# Antibody substitutions at a helix and strand surface of a DUF2249 protein

The surface covered by this antibody Fv, on a DUF2249 domain-containing protein from Actinomycetes, ran from a helix across an exposed strand and into an acidic loop. In the starting model the heavy chain lay along the strand, the light chain covered the helix, and both reached the loop.

Target sequence: MKSQLPLNETPTQPHAGACGCHSQQAELPTLDARAIVPRLRHAAILGALESLTPGEAMGLIAPHNPVPLLQQIGDKYGDGVEVSYLSEDPWTLKFTRV

Starting Fv: VH: QVQLQESGPGLVKPSETLSLTCTVSGFSISGGAWHWVRQAPGKGLEWLGVIFPSGETKYNTPFTSRLTISVDTSKNQFSLKLSSVTAADTAVYYCARMSGTSLDHWGQGTLVTVSS VL: EIVLTQSPDFQSVTPKEKVTITCRASQSIEYVLHWYQQKPDQSPKLLIKHAKQLESGIPSRFSGSGSGTDFTLTINSLEAEDAATYYCQQSFNSLKTFGQGTKLEIK

Predicted complex (target, then binder):
């Protein structure tokens, strides 16, 4: 698999003249699911989640409320992953490995 | 553990602004989504709105012109303001935390009566 | 707006009986349906999240089922302390809504 799926570890805006612009948008590494074809989304997101150790977190931007994905996360991790919503326009979630 | 406590005046005059504060302890307010829900005497629960960590708010349709929800991170509090109140706004007001998609922690509720 | 309609509005029940309460959504909410118990003069308490998941500390006599538009809360072997009003609630979309409530009384 190509590891360059849009896990947002770099700023989402074009980065020219980045002097002192160290704020790469997020302390929180964020995956933009809107940029992933639907049939690959769940695998990519679950793979990213699996790479986290307890205490680490990641963000997810989704085109809709990602209810089927949340079911899969609950089935796989149970209480081992906390889910919180950061906004709904766009739908933005935070997953924390506990 | 996580606790929520509503505070504010129990009596508000018609046409004035109802103002309540929810104090959160045991959890950082910047890490959660925070809801207001009310219940008129003898009636069911009515969702009012939510504020997210992004600062985004969503308000139930009948309240979009009158309701403001805000956060004060330095005090670990969030607040409700409901303007132009009438007797129909008499209710017990609850604050609640959203975990995932459910409301897992609730305040004890505070009765606000709108009366002359 | 997603309307949640509960049935029945009120039920008088005998201890140790099985009780079912239904919640019907006006459109599919998949499984994003939660159940709360509210005893008189108390705050609501989360019982079941995501249609079927029992919240920590809730007795196993409570269970939930359903998906899409039709959901059920079941209390197996009702106890006197279960006299309360029960609400379903959805968070599928941005406008959260509650059902109108189902009041259970003990005979």

Residues are numbered sequentially along each chain, and antibody residues are marked heavy or light. On the target, the helix carried V67, P68, L70 and Q71, just after N65. The strand carried V83, Y85, L86 and S87, and the loop E88, D89 and W91. All structures and effects on binding were computed, and none was measured. Each variant was made from, and compared with, the best design so far, called the incumbent.

1. Heavy F52W, E56K and K58D were together predicted to bind far worse than the starting design. Heavy F52 had lain against target Y85 through E88, while heavy E56 hydrogen-bonded to the backbone of target E88 and D89. The variant could not be placed reliably on the target, so there were no new contacts from which to identify the damaging substitution.

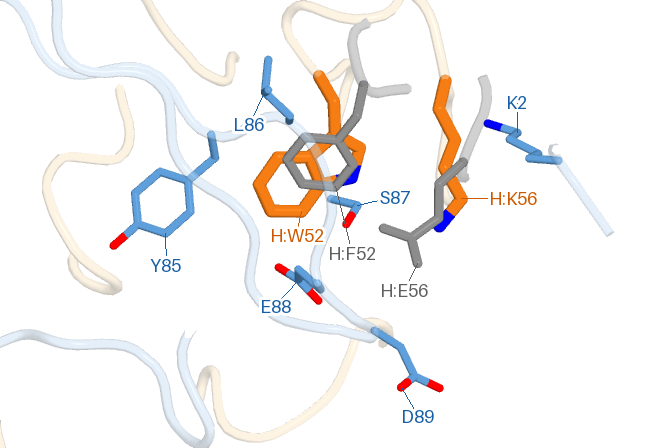
Heavy F52W and E56K near target K2 and Y85 through D89, with old side chains in gray, new ones in orange and target residues in blue. These views use one predicted model apiece and draw its polar contacts as dashes; the text follows the consensus of the predictions, so the two can differ.

2. With heavy K58G and S99T, the design came out behind in the prediction. Heavy K58 had only grazed target E88 and D89, as heavy S99 had target V83, and neither replacement held a steady contact. Such marginal contacts explained little, although removing a positive charge near the acidic loop may have mattered.

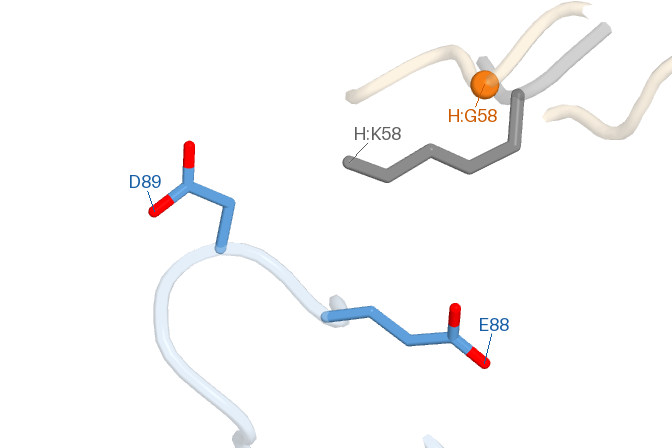
Heavy K58G beside target E88 and D89.

3. The variant carrying heavy A33P, heavy E56Q and light S94K was superior by the score and became the incumbent. Heavy P33 packed against target Y85, which alanine had hardly reached. Heavy Q56 kept the hydrogen bonds to the loop backbone without putting a negative charge beside target D89. Light K94 traded the serine's hydrogen bond to target E88 for one to that residue's backbone, lay against target E88 and W91, and formed a salt bridge with D89. A better charge match probably helped, though the three contributions could not be separated.

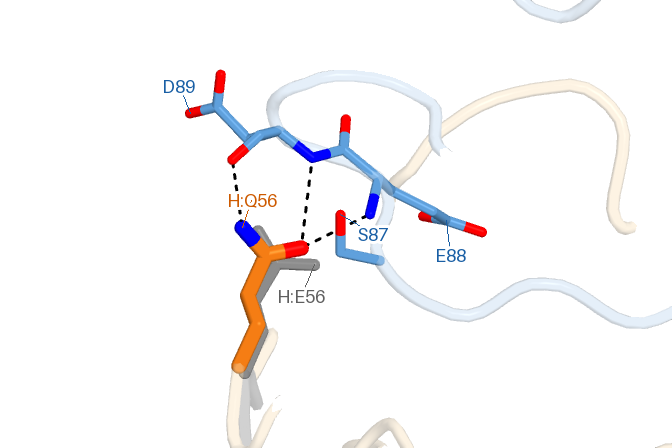
Heavy E56Q with target S87, E88 and D89.

4. Light E30W and F92H were expected to reduce affinity. The tryptophan covered target V67 and P68, as glutamate already had. Light H92 retained the main-chain hydrogen bond to target N65 but lost the packing against V67. The likeliest cost was that a smaller, more polar ring made a poorer partner for the valine.

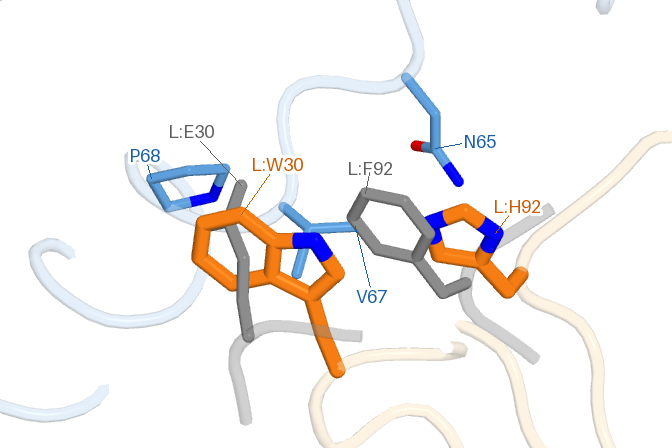
Light F92H and E30W near target N65, V67 and P68.

5. Heavy K58N with light S91T and F92Y was predicted to stabilize the complex, and all three substitutions were carried forward. Heavy K58, which in the incumbent formed a salt bridge with target D89, gave way to an asparagine hydrogen-bonded to target E88. Nearby, heavy Q56 exchanged packing on target S87 for a hydrogen bond and settled against E88. Light Y92 kept the phenylalanine's contacts, and light T91 stayed at the fringe of target N65. The visible changes thus centred on the loop, which suggested, without proving, that the gain arose there.

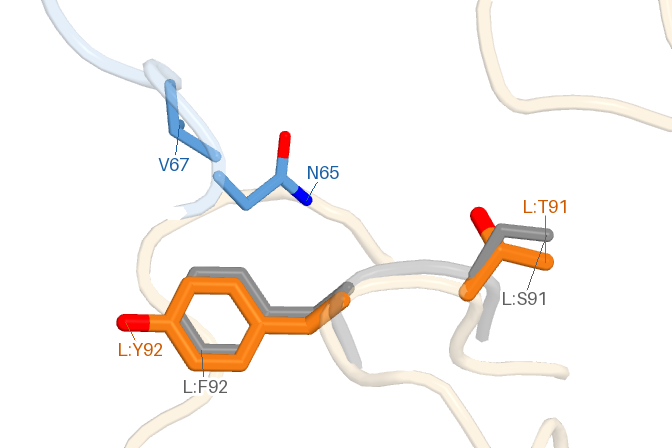
Light F92Y and S91T with target N65 and V67.

6. Combining heavy F52Y, S54N and Q56K left the design far behind in the prediction. Heavy Y52 added a hydrogen bond to target E88, but heavy N54 lost the serine's bonds to the backbone of target L86. Of the glutamine's contacts, heavy K56 kept only the bond to the backbone of target D89. Light K94 also slipped from target W91 and the E88 backbone. The added hydroxyl apparently could not offset this broad loosening along strand and loop.

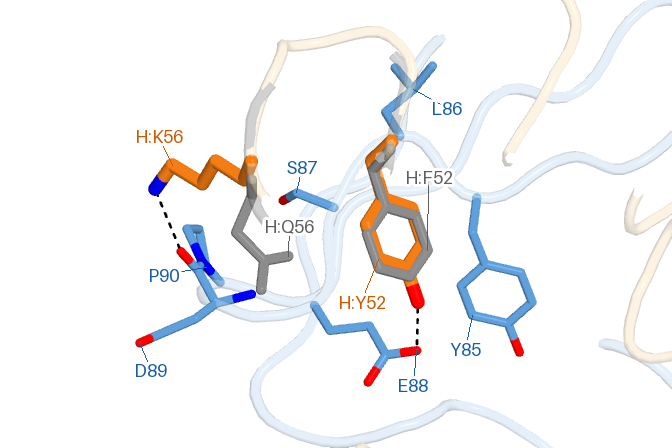
Heavy F52Y and Q56K alongside target Y85 through P90.

7. Heavy S54N paired with heavy T101L was inferior by the score. Here the asparagine preserved the main-chain pairing with target L86 and rested against S87, but the serine's additional bond to the L86 backbone was gone. Leucine contacted target Y85, as threonine had. Heavy Q56 and light K94 lost hydrogen bonds to target S87 and the E88 backbone respectively, so a weakened polar network was a plausible cause.

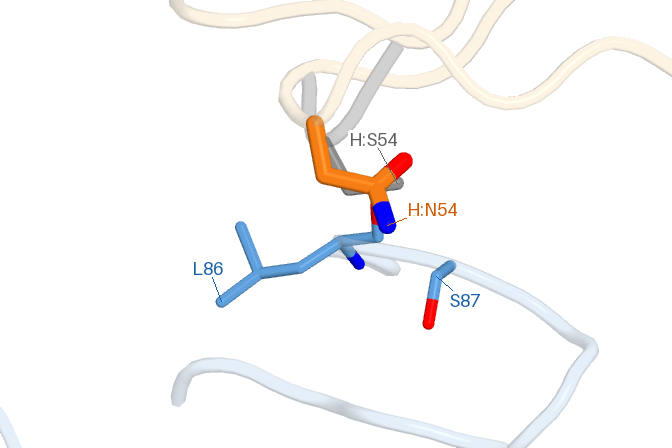
Heavy S54N beside target L86 and S87.

8. Heavy P33F, heavy F52W and light K94Y were predicted to destabilize the complex severely. The two heavy-chain residues had shared target Y85, and light K94 had held the acidic loop. No trustworthy bound arrangement emerged. Crowding around Y85 and loss of the lysine's charge were both reasonable suspects. Heavy W52 had also appeared in variant 1, with a similar result, but again among other substitutions.

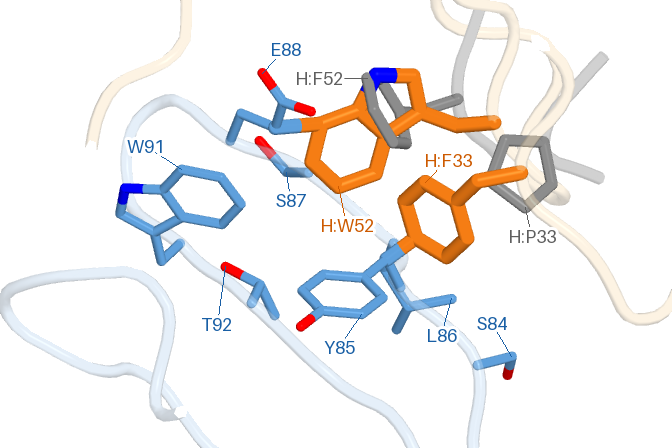
Heavy F52W and P33F with target S84 through E88, W91 and T92.

9. The variant with heavy Q56R, N58D and G100I was far inferior by the score. Heavy Q56 and N58 had supplied hydrogen bonds across target S87 through D89, and heavy G100 had paired its backbone with that of target V83. The new binding geometry was too uncertain to interpret. On chemical grounds, aspartate might have been repelled by the acidic loop, and a branched side chain might not have fitted where glycine approached the strand.

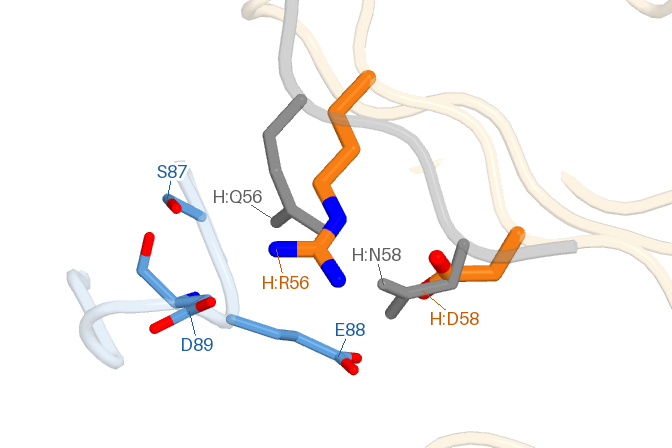
Heavy Q56R and N58D near target S87, E88 and D89.

10. A large reduction in affinity was expected from heavy T101Y with light K94S. The tyrosine still lay on target Y85 and found no new partner. Light S94 scarcely reached target E88, giving up the lysine's salt bridge, backbone hydrogen bond and packing, and heavy Q56 lost its bond to target S87. The lost hold on the loop seemed the clearer explanation, though the bulkier heavy residue may have contributed.

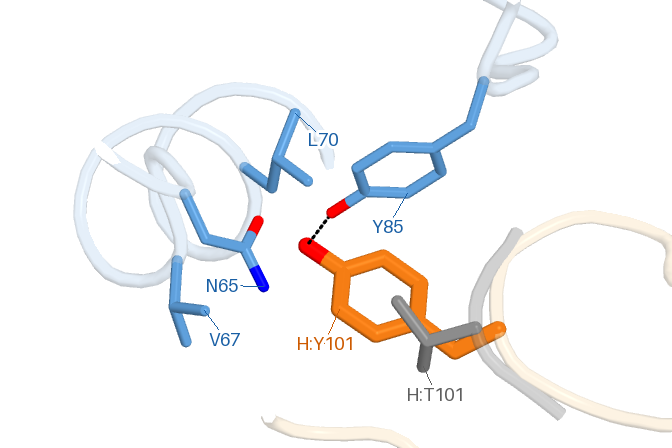
Heavy T101Y with target N65, V67, L70 and Y85.

11. Heavy F52L and light E30D came out about level in the prediction, and the incumbent stayed. Leucine covered the same stretch as phenylalanine, target Y85 through E88, and aspartate still touched target V67. Light K94 lost its bond to the backbone of target E88 without evident net cost. Heavy position 52 therefore seemed able to manage with an aliphatic side chain in place of a ring.

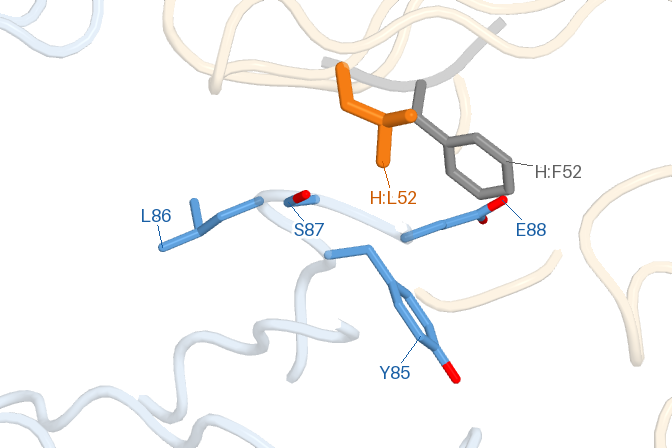
Heavy F52L against target Y85, L86, S87 and E88.

12. With heavy T101L and light N93D, the Fv was predicted to bind worse. Leucine again kept the contact with target Y85. Light N93 had brushed target E88 and W91, whereas aspartate made no lasting contact, and heavy Q56 lost its hydrogen bond to target S87. Either the extra negative charge near the loop or the leucine, shared with variant 7, could have been responsible.

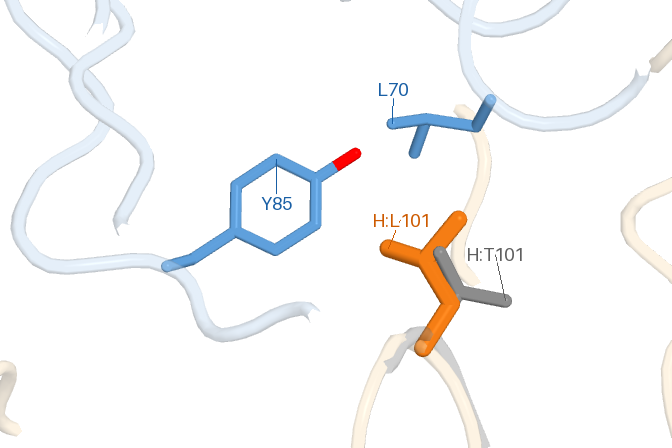
Heavy T101L beside target L70 and Y85.

13. Heavy P53G, heavy S54T and light Y92N came out behind the incumbent in the prediction. Glycine largely surrendered the proline's packing on target L86. Threonine touched L86 and still bonded to its backbone, but the main-chain pairing was lost, as was the bond from heavy Q56 to target S87. Light N92 kept the backbone bond to target N65 while losing V67, just as histidine had, which again hinted at the value of a large aromatic ring there.

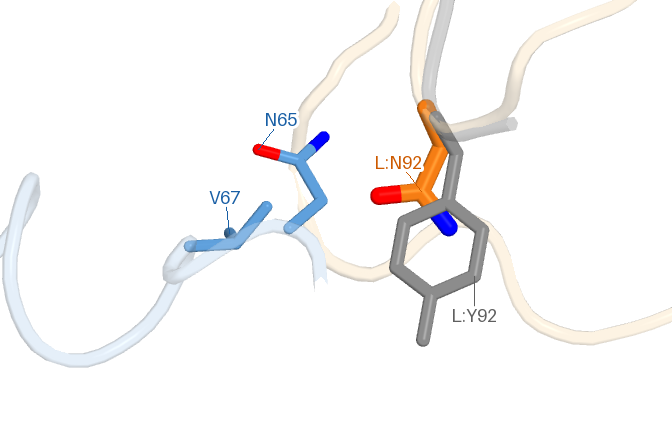
Light Y92N with target N65 and V67.

14. Heavy Q56I, heavy T101I and light K94R were predicted to bind much worse. Heavy I56, with no polar side-chain group, lost the glutamine's hydrogen bonds, and light R94 made only glancing contact with target E88, D89 and W91. Heavy I101 remained on target Y85. Both chains had loosened their grip on the loop at once, which probably accounted for the size of the drop.

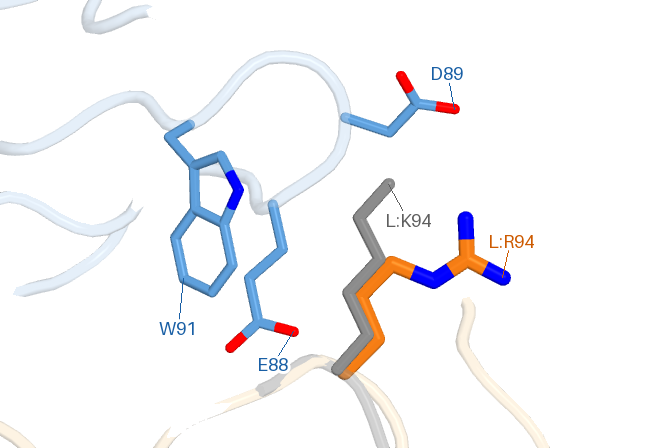
Light K94R near target E88, D89 and W91.

15. Heavy S54N with light Y92F and K94R left predicted affinity about unchanged, so none was adopted. Heavy N54 kept the main-chain pairing with target L86 and, in place of the serine's other bond, packed against and hydrogen-bonded to S87. Light F92 matched the tyrosine's contacts. Light R94 held target E88 and W91 this time, though without the salt bridge to D89. The new S87 contacts may have compensated, a reminder that a substitution can sit differently depending on its companions.

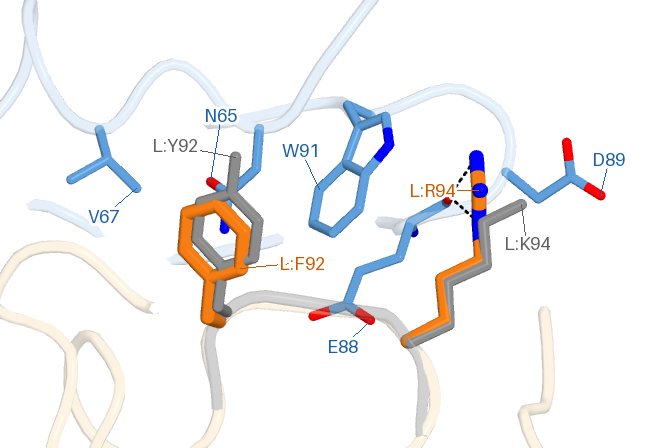
Light K94R and Y92F with target N65, V67, E88, D89 and W91.

16. Together, heavy M98L, light E30M and light K94G were predicted to destabilize the complex. Heavy L98 no longer reached target Y85, on which methionine had rested. Glycine at light 94 removed nearly all of that position's contact with the loop, and heavy Q56 lost its bond to target S87. Light M30 added target P68 to its contact with V67, apparently too little to cover those losses.

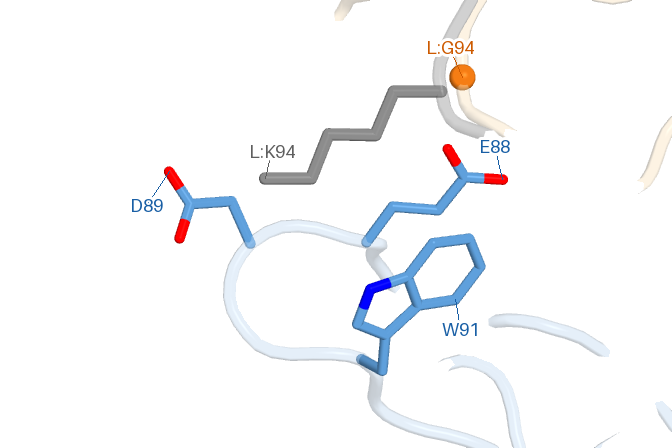
Light K94G beside target E88, D89 and W91.

17. Light E30Y and Y31W were expected to enhance affinity, and this variant became the incumbent. Light Y30 covered target P68 as well as V67. Light W31 gave up the tyrosine's hydrogen bond to the backbone of target V67, but kept the packing on V67 and Q71, extended to L70 and hydrogen-bonded to Q71. Broader aromatic cover of the helix's nonpolar face was the likely benefit, with credit belonging to the pair.

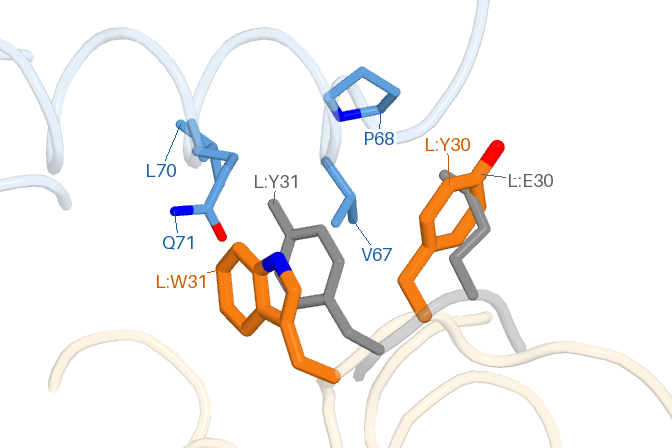
Light Y31W and E30Y against target V67, P68, L70 and Q71.

18. Heavy F52L, heavy T101L and light N93D were inferior by the score and were not kept. Both leucines preserved their predecessors' contacts, while light D93 grazed target W91 and no longer reached E88. These small changes did not explain the result. It did agree with variants 11 and 12, pointing more toward heavy T101L or light N93D than toward heavy F52L.

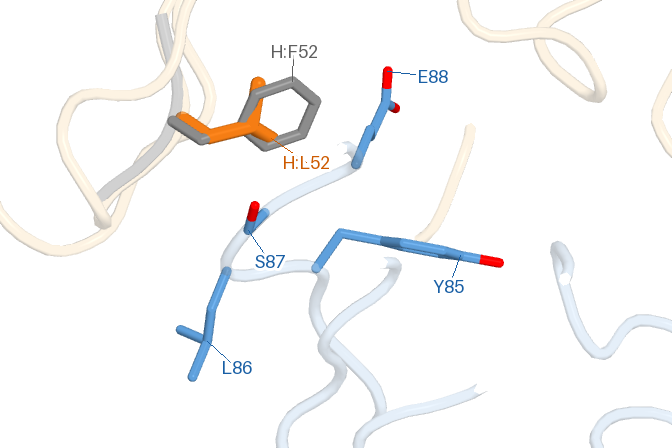
Heavy F52L alongside target Y85 through E88.

The best design overall was variant 17, which carried heavy A33P, E56Q and K58N with light E30Y, Y31W, S91T, F92Y and S94K. It was predicted to bind far better than the starting Fv, and its interface was modelled with confidence.

Final Fv: VH: QVQLQESGPGLVKPSETLSLTCTVSGFSISGGPWHWVRQAPGKGLEWLGVIFPSGQTNYNTPFTSRLTISVDTSKNQFSLKLSSVTAADTAVYYCARMSGTSLDHWGQGTLVTVSS VL: EIVLTQSPDFQSVTPKEKVTITCRASQSIYWVLHWYQQKPDQSPKLLIKHAKQLESGIPSRFSGSGSGTDFTLTINSLEAEDAATYYCQQTYNKLKTFGQGTKLEIK

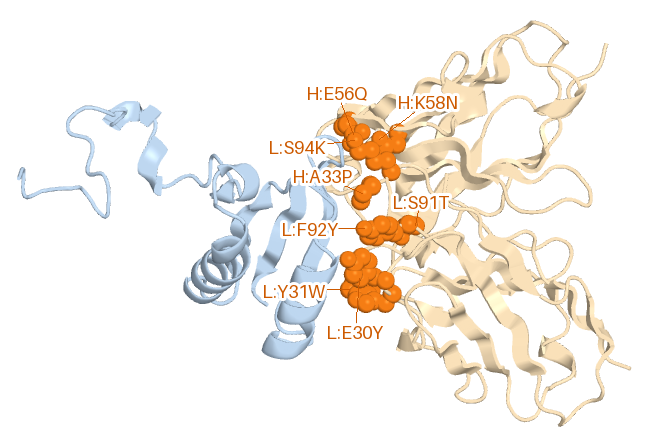
The whole final complex, with the target in pale blue, the binder in pale orange and side chains that differ from the start as orange spheres.

At the target's acidic loop, the predictions favored neutral amides at heavy 56 and 58 together with lysine at light 94, which paired with target D89 while the unchanged light K96 paired with E88. Positive charge alone was not enough, since every variant with lysine or arginine at heavy 56 fell far behind. Along the strand, they favored proline at heavy 33 and 53, phenylalanine or possibly leucine at heavy 52, and serine at heavy 54 to engage the backbone of target L86, with heavy M98, G100 and T101 left alone. Over the helix, they favored aromatic side chains: tyrosine at light 30, tryptophan at light 31, and tyrosine or phenylalanine at light 92 against target V67.

Because substitutions always came in groups, these preferences remained inferences. With that caution, the predictions argued against tryptophan at heavy 52, larger side chains at heavy 101, new acids at heavy 58 or light 93, smaller polar residues at light 92, and short side chains at light 94 that could no longer reach across the loop.